Designing a minibinder against a halobacterial protein dehydratase

The target is a protein dehydratase from Halobacteria: MTDLGEETRYLEDIEEGTIRCGETEVTADDIVEFGEQFDPLPIHTDPEAAAESRYDGIIASGYHTLSLSVRLLVDAVRSKRAVVAGVGIDDVRWHAPVRPGDTITVETTVLGTRPSESDPSVGVVHERIVAKKRDGTEVLTLENHELVERRDPDVDTAAADSAPGTGR

The starting minibinder is: SEALERLVRELAGRIEDEEVRQAFVKDMERALRNAPPSKTPEALAKRIRTTYKYYDRKSRKAEAAAAQ

A model of the two together, with the target as the first chain:
């Protein structure tokens, strides 16, 4: 295998397209633990109260599903990019409950990249993230924007009389 | 720890539906295996008892449906 430096993907190496990430099972214990720490509504933490709710049992916090999705994205994709920081997340939507025993998988689709106008050493990756159950039910969608280092920022700086374009 | 494993076995014995019991044991074995060193035995016991309530209710629901 090549070393990490040769495997690292910079802005110019990231192409449009869909990448399937791994999967994770969500258990009742996981749901309760996350809920108690971060979203302690009875539907996430109290099996007896949740059974009386419209959900007929505990369901994962939406933030739990988001966090799991990020973990799968990190393991499959982000750990291999020259990531600087997250810029923002748009249009987060939760479409279906996640229940104990569900297995969640994630896809990310790179919609495009653009160089930063204010810092020629970085650019933004714009991608759509979809989390699904094994049966194909979408549970979470969002659009993600993250800063990634450019491989050759000096090329665009040397062309100073032109507006910065895509780093191709 | 041995005490937490004994608690899991004790509560599993109260779950009548075999598939639900096996799911409870699997869930708890994963939780104990993955617990960070900072979790106290008391915190883990509380998690086990709370999670047991979920599986116990699921088992009772399955038994009630089979009795119809």
């Amino acid at each position: 295998m090549t070393d990490l430096g040769e495997e690292t993907r910079y802005l110019e190496d990231i192409e449009e397209g869909t990448i399937r990430c791994g999967e994770t099972e969500v258990t009742a214990d996981d749901i309760v633990e996350f809920g108690e720490q971060f979203d302690p509504l009875p539907i996430h933490t109290d099996p007896e109260a949740a059974a009386e709710s419209r959900y007929d049992g505990i369901i994962a916090s939406g933030y739990h599903t988001l966090s799991l999705s990020v973990r799968l994205l990190v393991d499959a994709v982000r750990s291999k990019r020259a990531v600087v920081a997250g810029v923002g997340i748009d249009d987060v939507r939760w479409h279906a409950p996640v229940r104990p025993g569900d297995t969640i998988t994630v896809e990310t689709t790179v919609l495009g990249t653009r160089p930063s106008e204010s810092d020629p050493s970085v650019g933004v990756v714009h991608e759509r993230i979809v989390a699904k159950k094994r049966d194909g039910t979408e549970v979470l969608t969002l659009e993600n924007h993250e800063l990634v280092e450019r491989r050759d920022p000096d090329v665009d700086t040397a062309a100073a009389d032109s507006a910065p374009g895509t780093g191709r | 720890s041995e005490a937490l494993e004994r608690l899991v076995r004790e509560l599993a014995g109260r779950i009548e539906d075999e598939e639900v019991r096996q799911a409870f044991v699997k869930d708890m074995e994963r939780a104990l295996r993955n617990a960070p060193p900072s979790k106290t035995p008391e915190a883990l016991a509380k998690r086990i008892r709370t999670t047991y309530k979920y599986y116990d209710r699921k088992s009772r629901k399955a038994e009630a449906a089979a009795a119809q």

All structures here are computer models, and every effect on binding is predicted from them rather than measured.

Step 1. The mutation D27→N, in helix 2 of the binder, is predicted to bind worse than the starting design. The aspartate rests against target T27 and hydrogen-bonds both to it and to the backbone of target D29, despite lying near that residue's negative charge. Asparagine would remove the repulsion, yet the variant cannot be placed reliably on the target. The carboxylate's strength as a hydrogen-bond acceptor may outweigh the cost of its charge. The starting design remains the current lead.

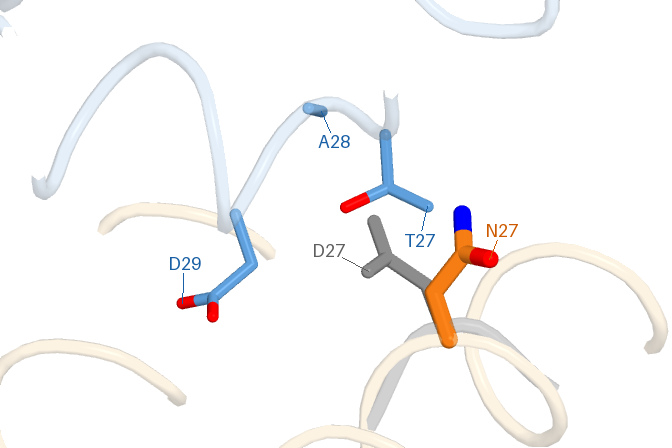
Binder D27→N, overlaid on the earlier pose, with the old side chain in gray, the new one in orange and target T27, A28 and D29 in blue. Only one of the repeated predictions is pictured each time, with dashes for its possible hydrogen bonds; some don't hold up in repeat predictions, and the text doesn't count them.

Step 2. Combining R30→W in helix 2 with Y54→A in helix 3 comes out behind in the prediction. In the current lead, binder R30 forms a salt bridge with target D30, and binder Y54 lies against target A28, P47, I58 and P100. The variant has no dependable binding position. Losing either the charge pair or the ring that covers this nonpolar patch could be responsible, and neither mutation is kept.

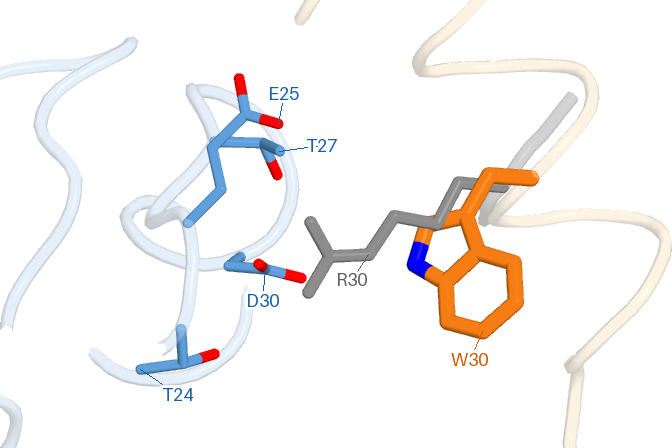
Binder R30→W, overlaid on the earlier pose, beside target T24, E25, T27 and D30.

Step 3. With A31→G in helix 2, the design is predicted to bind far better and becomes the current lead. Alanine only grazes target D29, and so does glycine, so the contacts do not explain the gain. Glycine usually costs a helix some stability, but removing the methyl group here may let the helix settle more comfortably against the target.

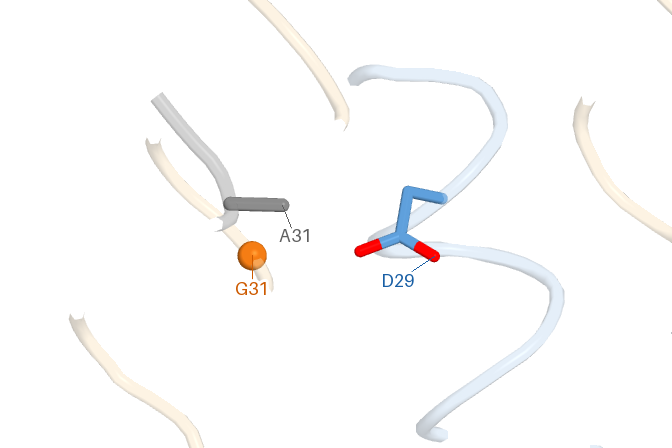
Binder A31→G next to target D29.

Step 4. R57→I, in helix 3, is predicted to be tolerated, leaving binding about the same. Arginine touches target A51, whereas the branched, nonpolar isoleucine meets target P47 and E48 as well. Touching more of the target brings no evident advantage here, and the current lead keeps R57.

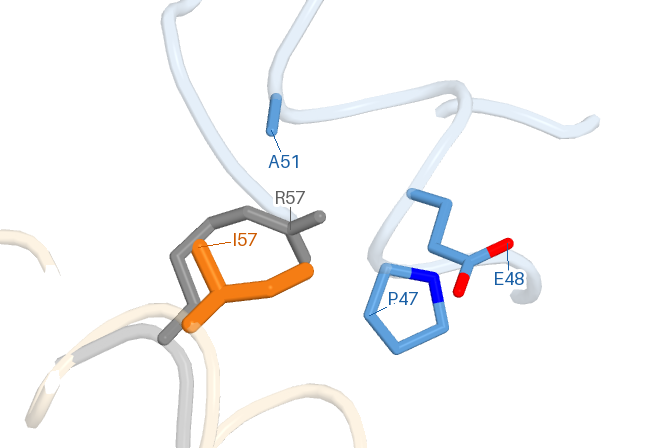
Binder R57→I with target P47, E48 and A51.

Step 5. The neighboring helix 2 mutations R30→Y and G31→N are together predicted to be very damaging, and are dropped. The modelled complex is too uncertain to show new contacts. Tyrosine cannot reproduce arginine's salt bridge with target D30, and asparagine adds bulk where glycine just brushes target D29. Crowding at binder position 31 would agree with step 3, but the two effects cannot be separated.

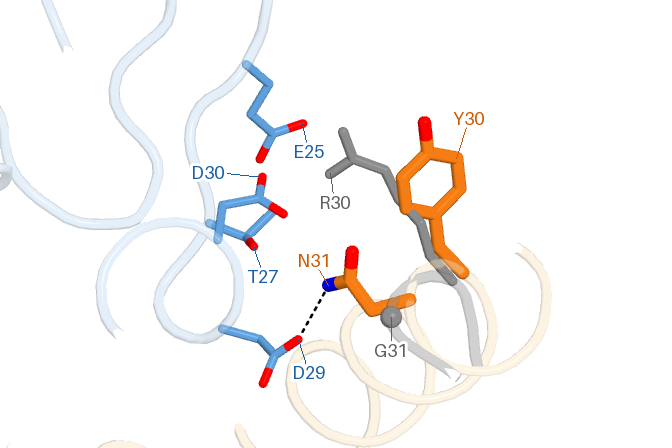
Binder G31→N and R30→Y near target E25, T27, D29 and D30.

Step 6. R30→P in helix 2, made with T50→I in helix 3, comes out far behind in the prediction. Isoleucine sits against target V32 and P47, just as threonine does. Proline gives up the salt bridge with target D30 and finds no lasting contact. Nearby, binder D27 loses its hydrogen bond to target T27 and trades packing against target D29 for A28. Since proline tends to distort helices, it is the likelier culprit, although it is not tested alone. The current lead is unchanged.

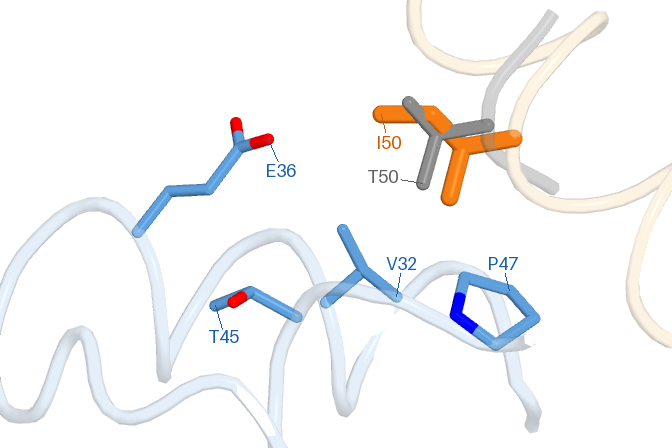
Binder T50→I among target V32, E36, T45 and P47.

Step 7. A design carrying K53→V and Y54→S, both in helix 3, is predicted to bind far worse and is set aside. The lysine lies along target P47 and E48, and the tyrosine covers target A28, P47, I58 and P100. With the shorter side chains, no convincing arrangement of the complex emerges. As in step 2, shrinking Y54 accompanies a loss, which suggests that the ring matters, though a second mutation is present each time.

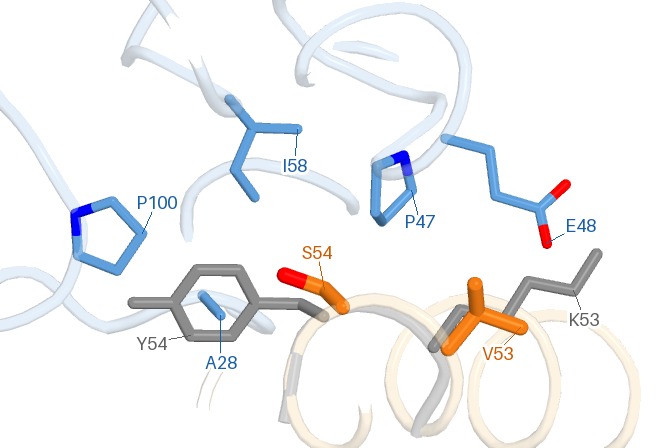
Binder Y54→S and K53→V, overlaid on the earlier pose, with target A28, P47, E48, I58 and P100.

Step 8. R57→K, in helix 3, is predicted to be damaging. Both side chains are positive and both touch target A51, so the contacts offer no explanation. Because uncharged isoleucine is tolerated in step 4, charge alone does not seem to be what this position supplies. R57 stays.

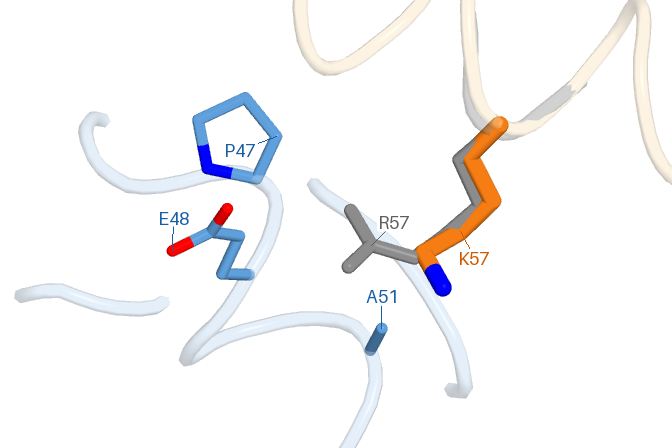
Binder R57→K with target P47, E48 and A51.

Step 9. Pairing G31→A in helix 2 with K39→E in a binder loop comes out behind in the prediction. The restored alanine presses on target D29, which glycine only skims. The lysine has no persistent partner, while the glutamate brings a negative charge close to target E33. Elsewhere, binder T51 loses its hydrogen bond to target D29 and meets target A28, and binder R47 gains contact with target V32. Both the reversal of step 3 and the new repulsion plausibly contribute. Neither mutation is carried forward.

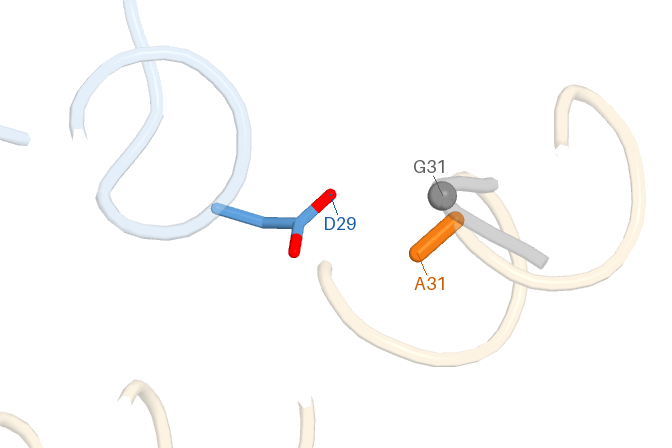
Binder G31→A next to target D29.

Step 10. With D27→V in helix 2, the binder is predicted to bind far worse. In the current lead, this aspartate hydrogen-bonds to target T27 and to the backbone of target A28 and D29. Valine's side chain can make no such bonds, and the variant's position on the target is uncertain. Taken with step 1, this suggests a need for a good acceptor: aspartate fares best, asparagine worse and valine far worse. D27 is retained.

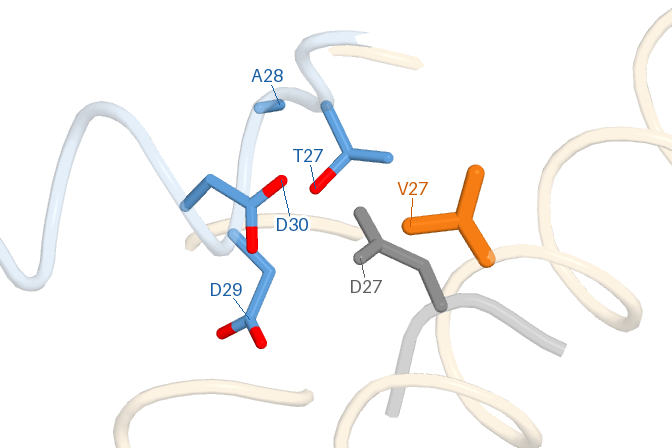
Binder D27→V with target T27, A28, D29 and D30.

Step 11. K39→Y in the loop and T51→V in helix 3 are together predicted to be advantageous, and both enter the current lead. Tyrosine reaches target Q37, where lysine has no regular contact. Valine, similar to threonine in shape but nonpolar, gives up the hydrogen bond to target D29 while still touching that residue, and also meets target V32. The added packing appears to outweigh the lost bond, but neither mutation can be credited alone.

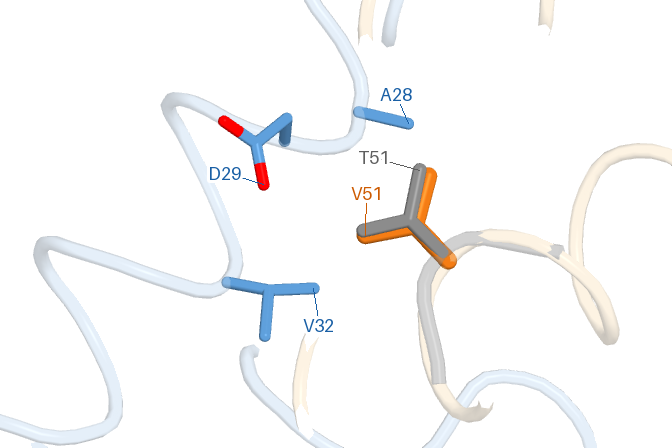
Binder T51→V with target A28, D29 and V32.

Step 12. V51→I, in helix 3, comes out behind in the prediction. Isoleucine keeps valine's contacts with target D29 and V32 and adds target A28, while binder R47 gains a salt bridge with target E36. However, binder D27 and M28 no longer fit against target D29, and binder T50 parts from target V32. The extra carbon may wedge its neighbors away from the surface. The current lead keeps V51.

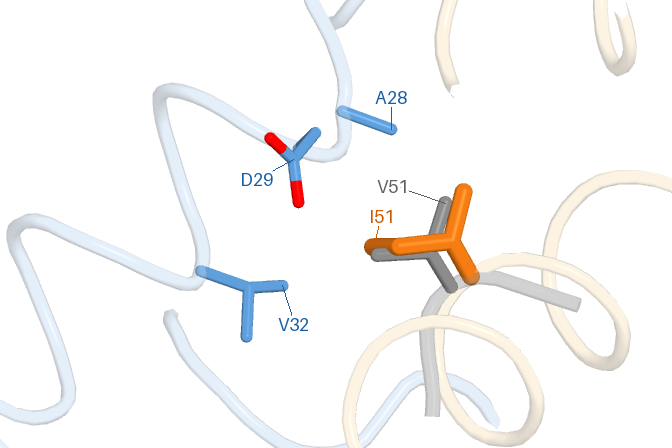
Binder V51→I with target A28, D29 and V32.

Step 13. Y55→K, also in helix 3, is predicted to be highly damaging and is not kept. The tyrosine leans on target A28, whereas the lysine variant yields no trustworthy model of the complex. A flexible, charged side chain is probably a poor substitute for a ring against this small nonpolar residue.

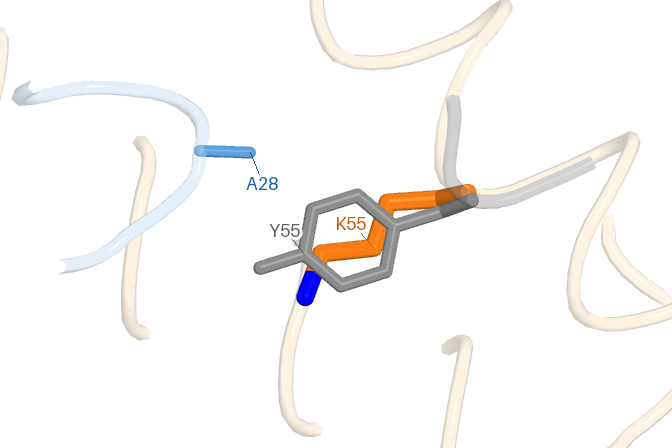
Binder Y55→K next to target A28.

Step 14. The design with G13→A in helix 1 and S59→N in helix 3 is predicted to bind worse. Neither position engages the target consistently, before or after, and the contact that does change is a new salt bridge from binder R57 to target D56. That does not account for the loss, which may arise within the binder's own fold. Both mutations are discarded.

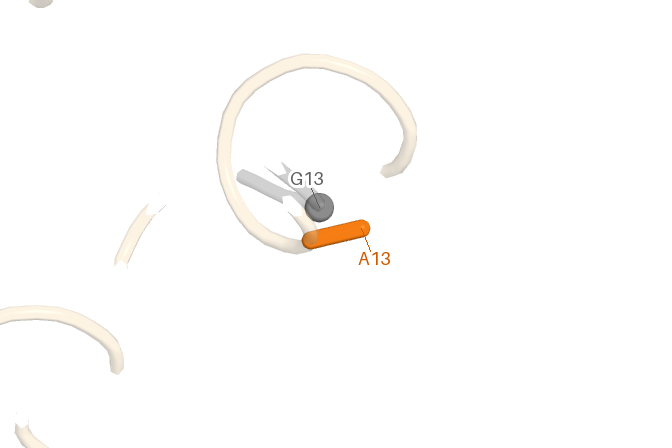
Binder G13→A, with no target residue near enough to be drawn.

Step 15. M28→N and R30→S, both in helix 2, come out far behind in the prediction. In the current lead, the methionine rests on target D29, and the arginine hydrogen-bonds to target T27 and pairs with target D30. Neither shorter replacement holds on to the target. Binder D27 also loses its hydrogen bond to target T27 and its packing against target D29, as in step 6, so R30 may help to position it. New contacts from binder D27 and V51 to target A28, and a salt bridge from binder R47 to target E36, do not compensate. The current lead stands.

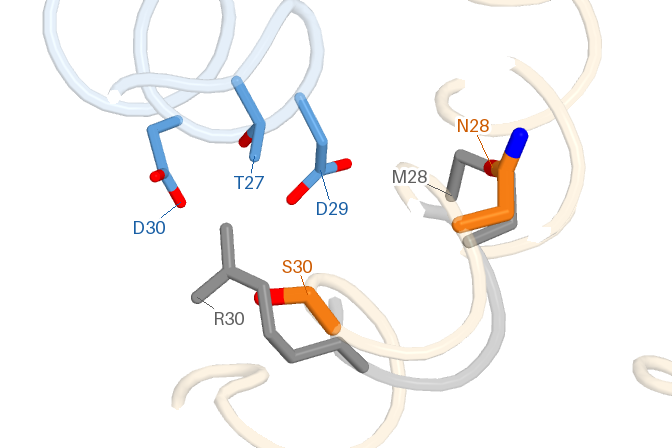
Binder R30→S and M28→N with target T27, D29 and D30.

Step 16. M28→H, in helix 2, is predicted to bind far worse and is rejected. Methionine lies against target D29, but the histidine variant has no well-defined placement. A flexible, nonpolar chain may fit this spot better than a polar group, a reading that also suits the asparagine of step 15.

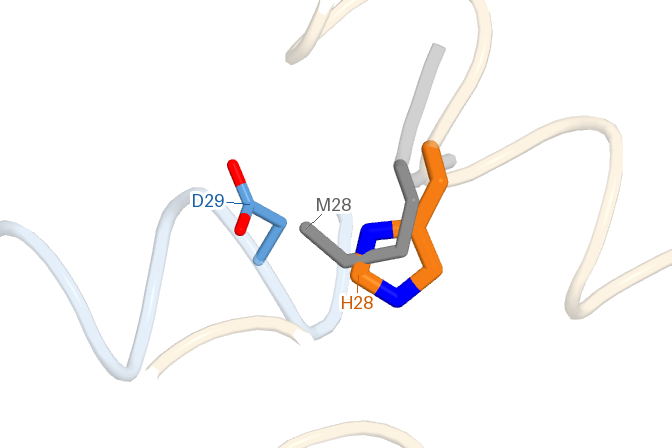
Binder M28→H next to target D29.

The best design overall is that of step 11, which carries A31→G, K39→Y and T51→V. It is predicted to bind far better than the starting design, and its interface is modelled with confidence.

Its sequence is: SEALERLVRELAGRIEDEEVRQAFVKDMERGLRNAPPSYTPEALAKRIRTVYKYYDRKSRKAEAAAAQ

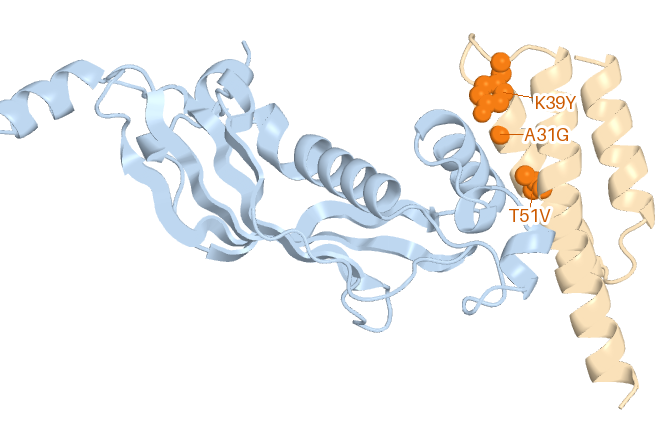
The whole final complex, with the target in pale blue, the binder in pale orange and the side chains that differ from the start as orange spheres.

What does this target want from a binder? Along binder helix 2, the predictions favor a close fit to the target stretch from T27 to D30. That means an aspartate at binder position 27 to accept hydrogen bonds, a methionine at 28 against target D29, and an arginine at 30 to reach target T27 and D30. Glycine at binder position 31 gives the largest predicted gain.

Along binder helix 3, they favor covering the target's nonpolar surface, with aromatic rings at positions 54 and 55 and a compact valine at 51. That valine's predicted benefit is seen only together with loop Y39, which touches target Q37. Binder position 57 accepts arginine or isoleucine. In the final model, binder R47 pairs with target D29 and E33, and binder K61 with target D56, although no step tests these salt bridges directly.

The predictions argue against replacing binder D27 or M28, enlarging position 31, going beyond valine's size at 51, or putting lysine at 55 or 57. On the less direct evidence of paired mutations, they also disfavor losing binder R30, shrinking Y54, placing proline in helix 2, or bringing a negative charge near target E33.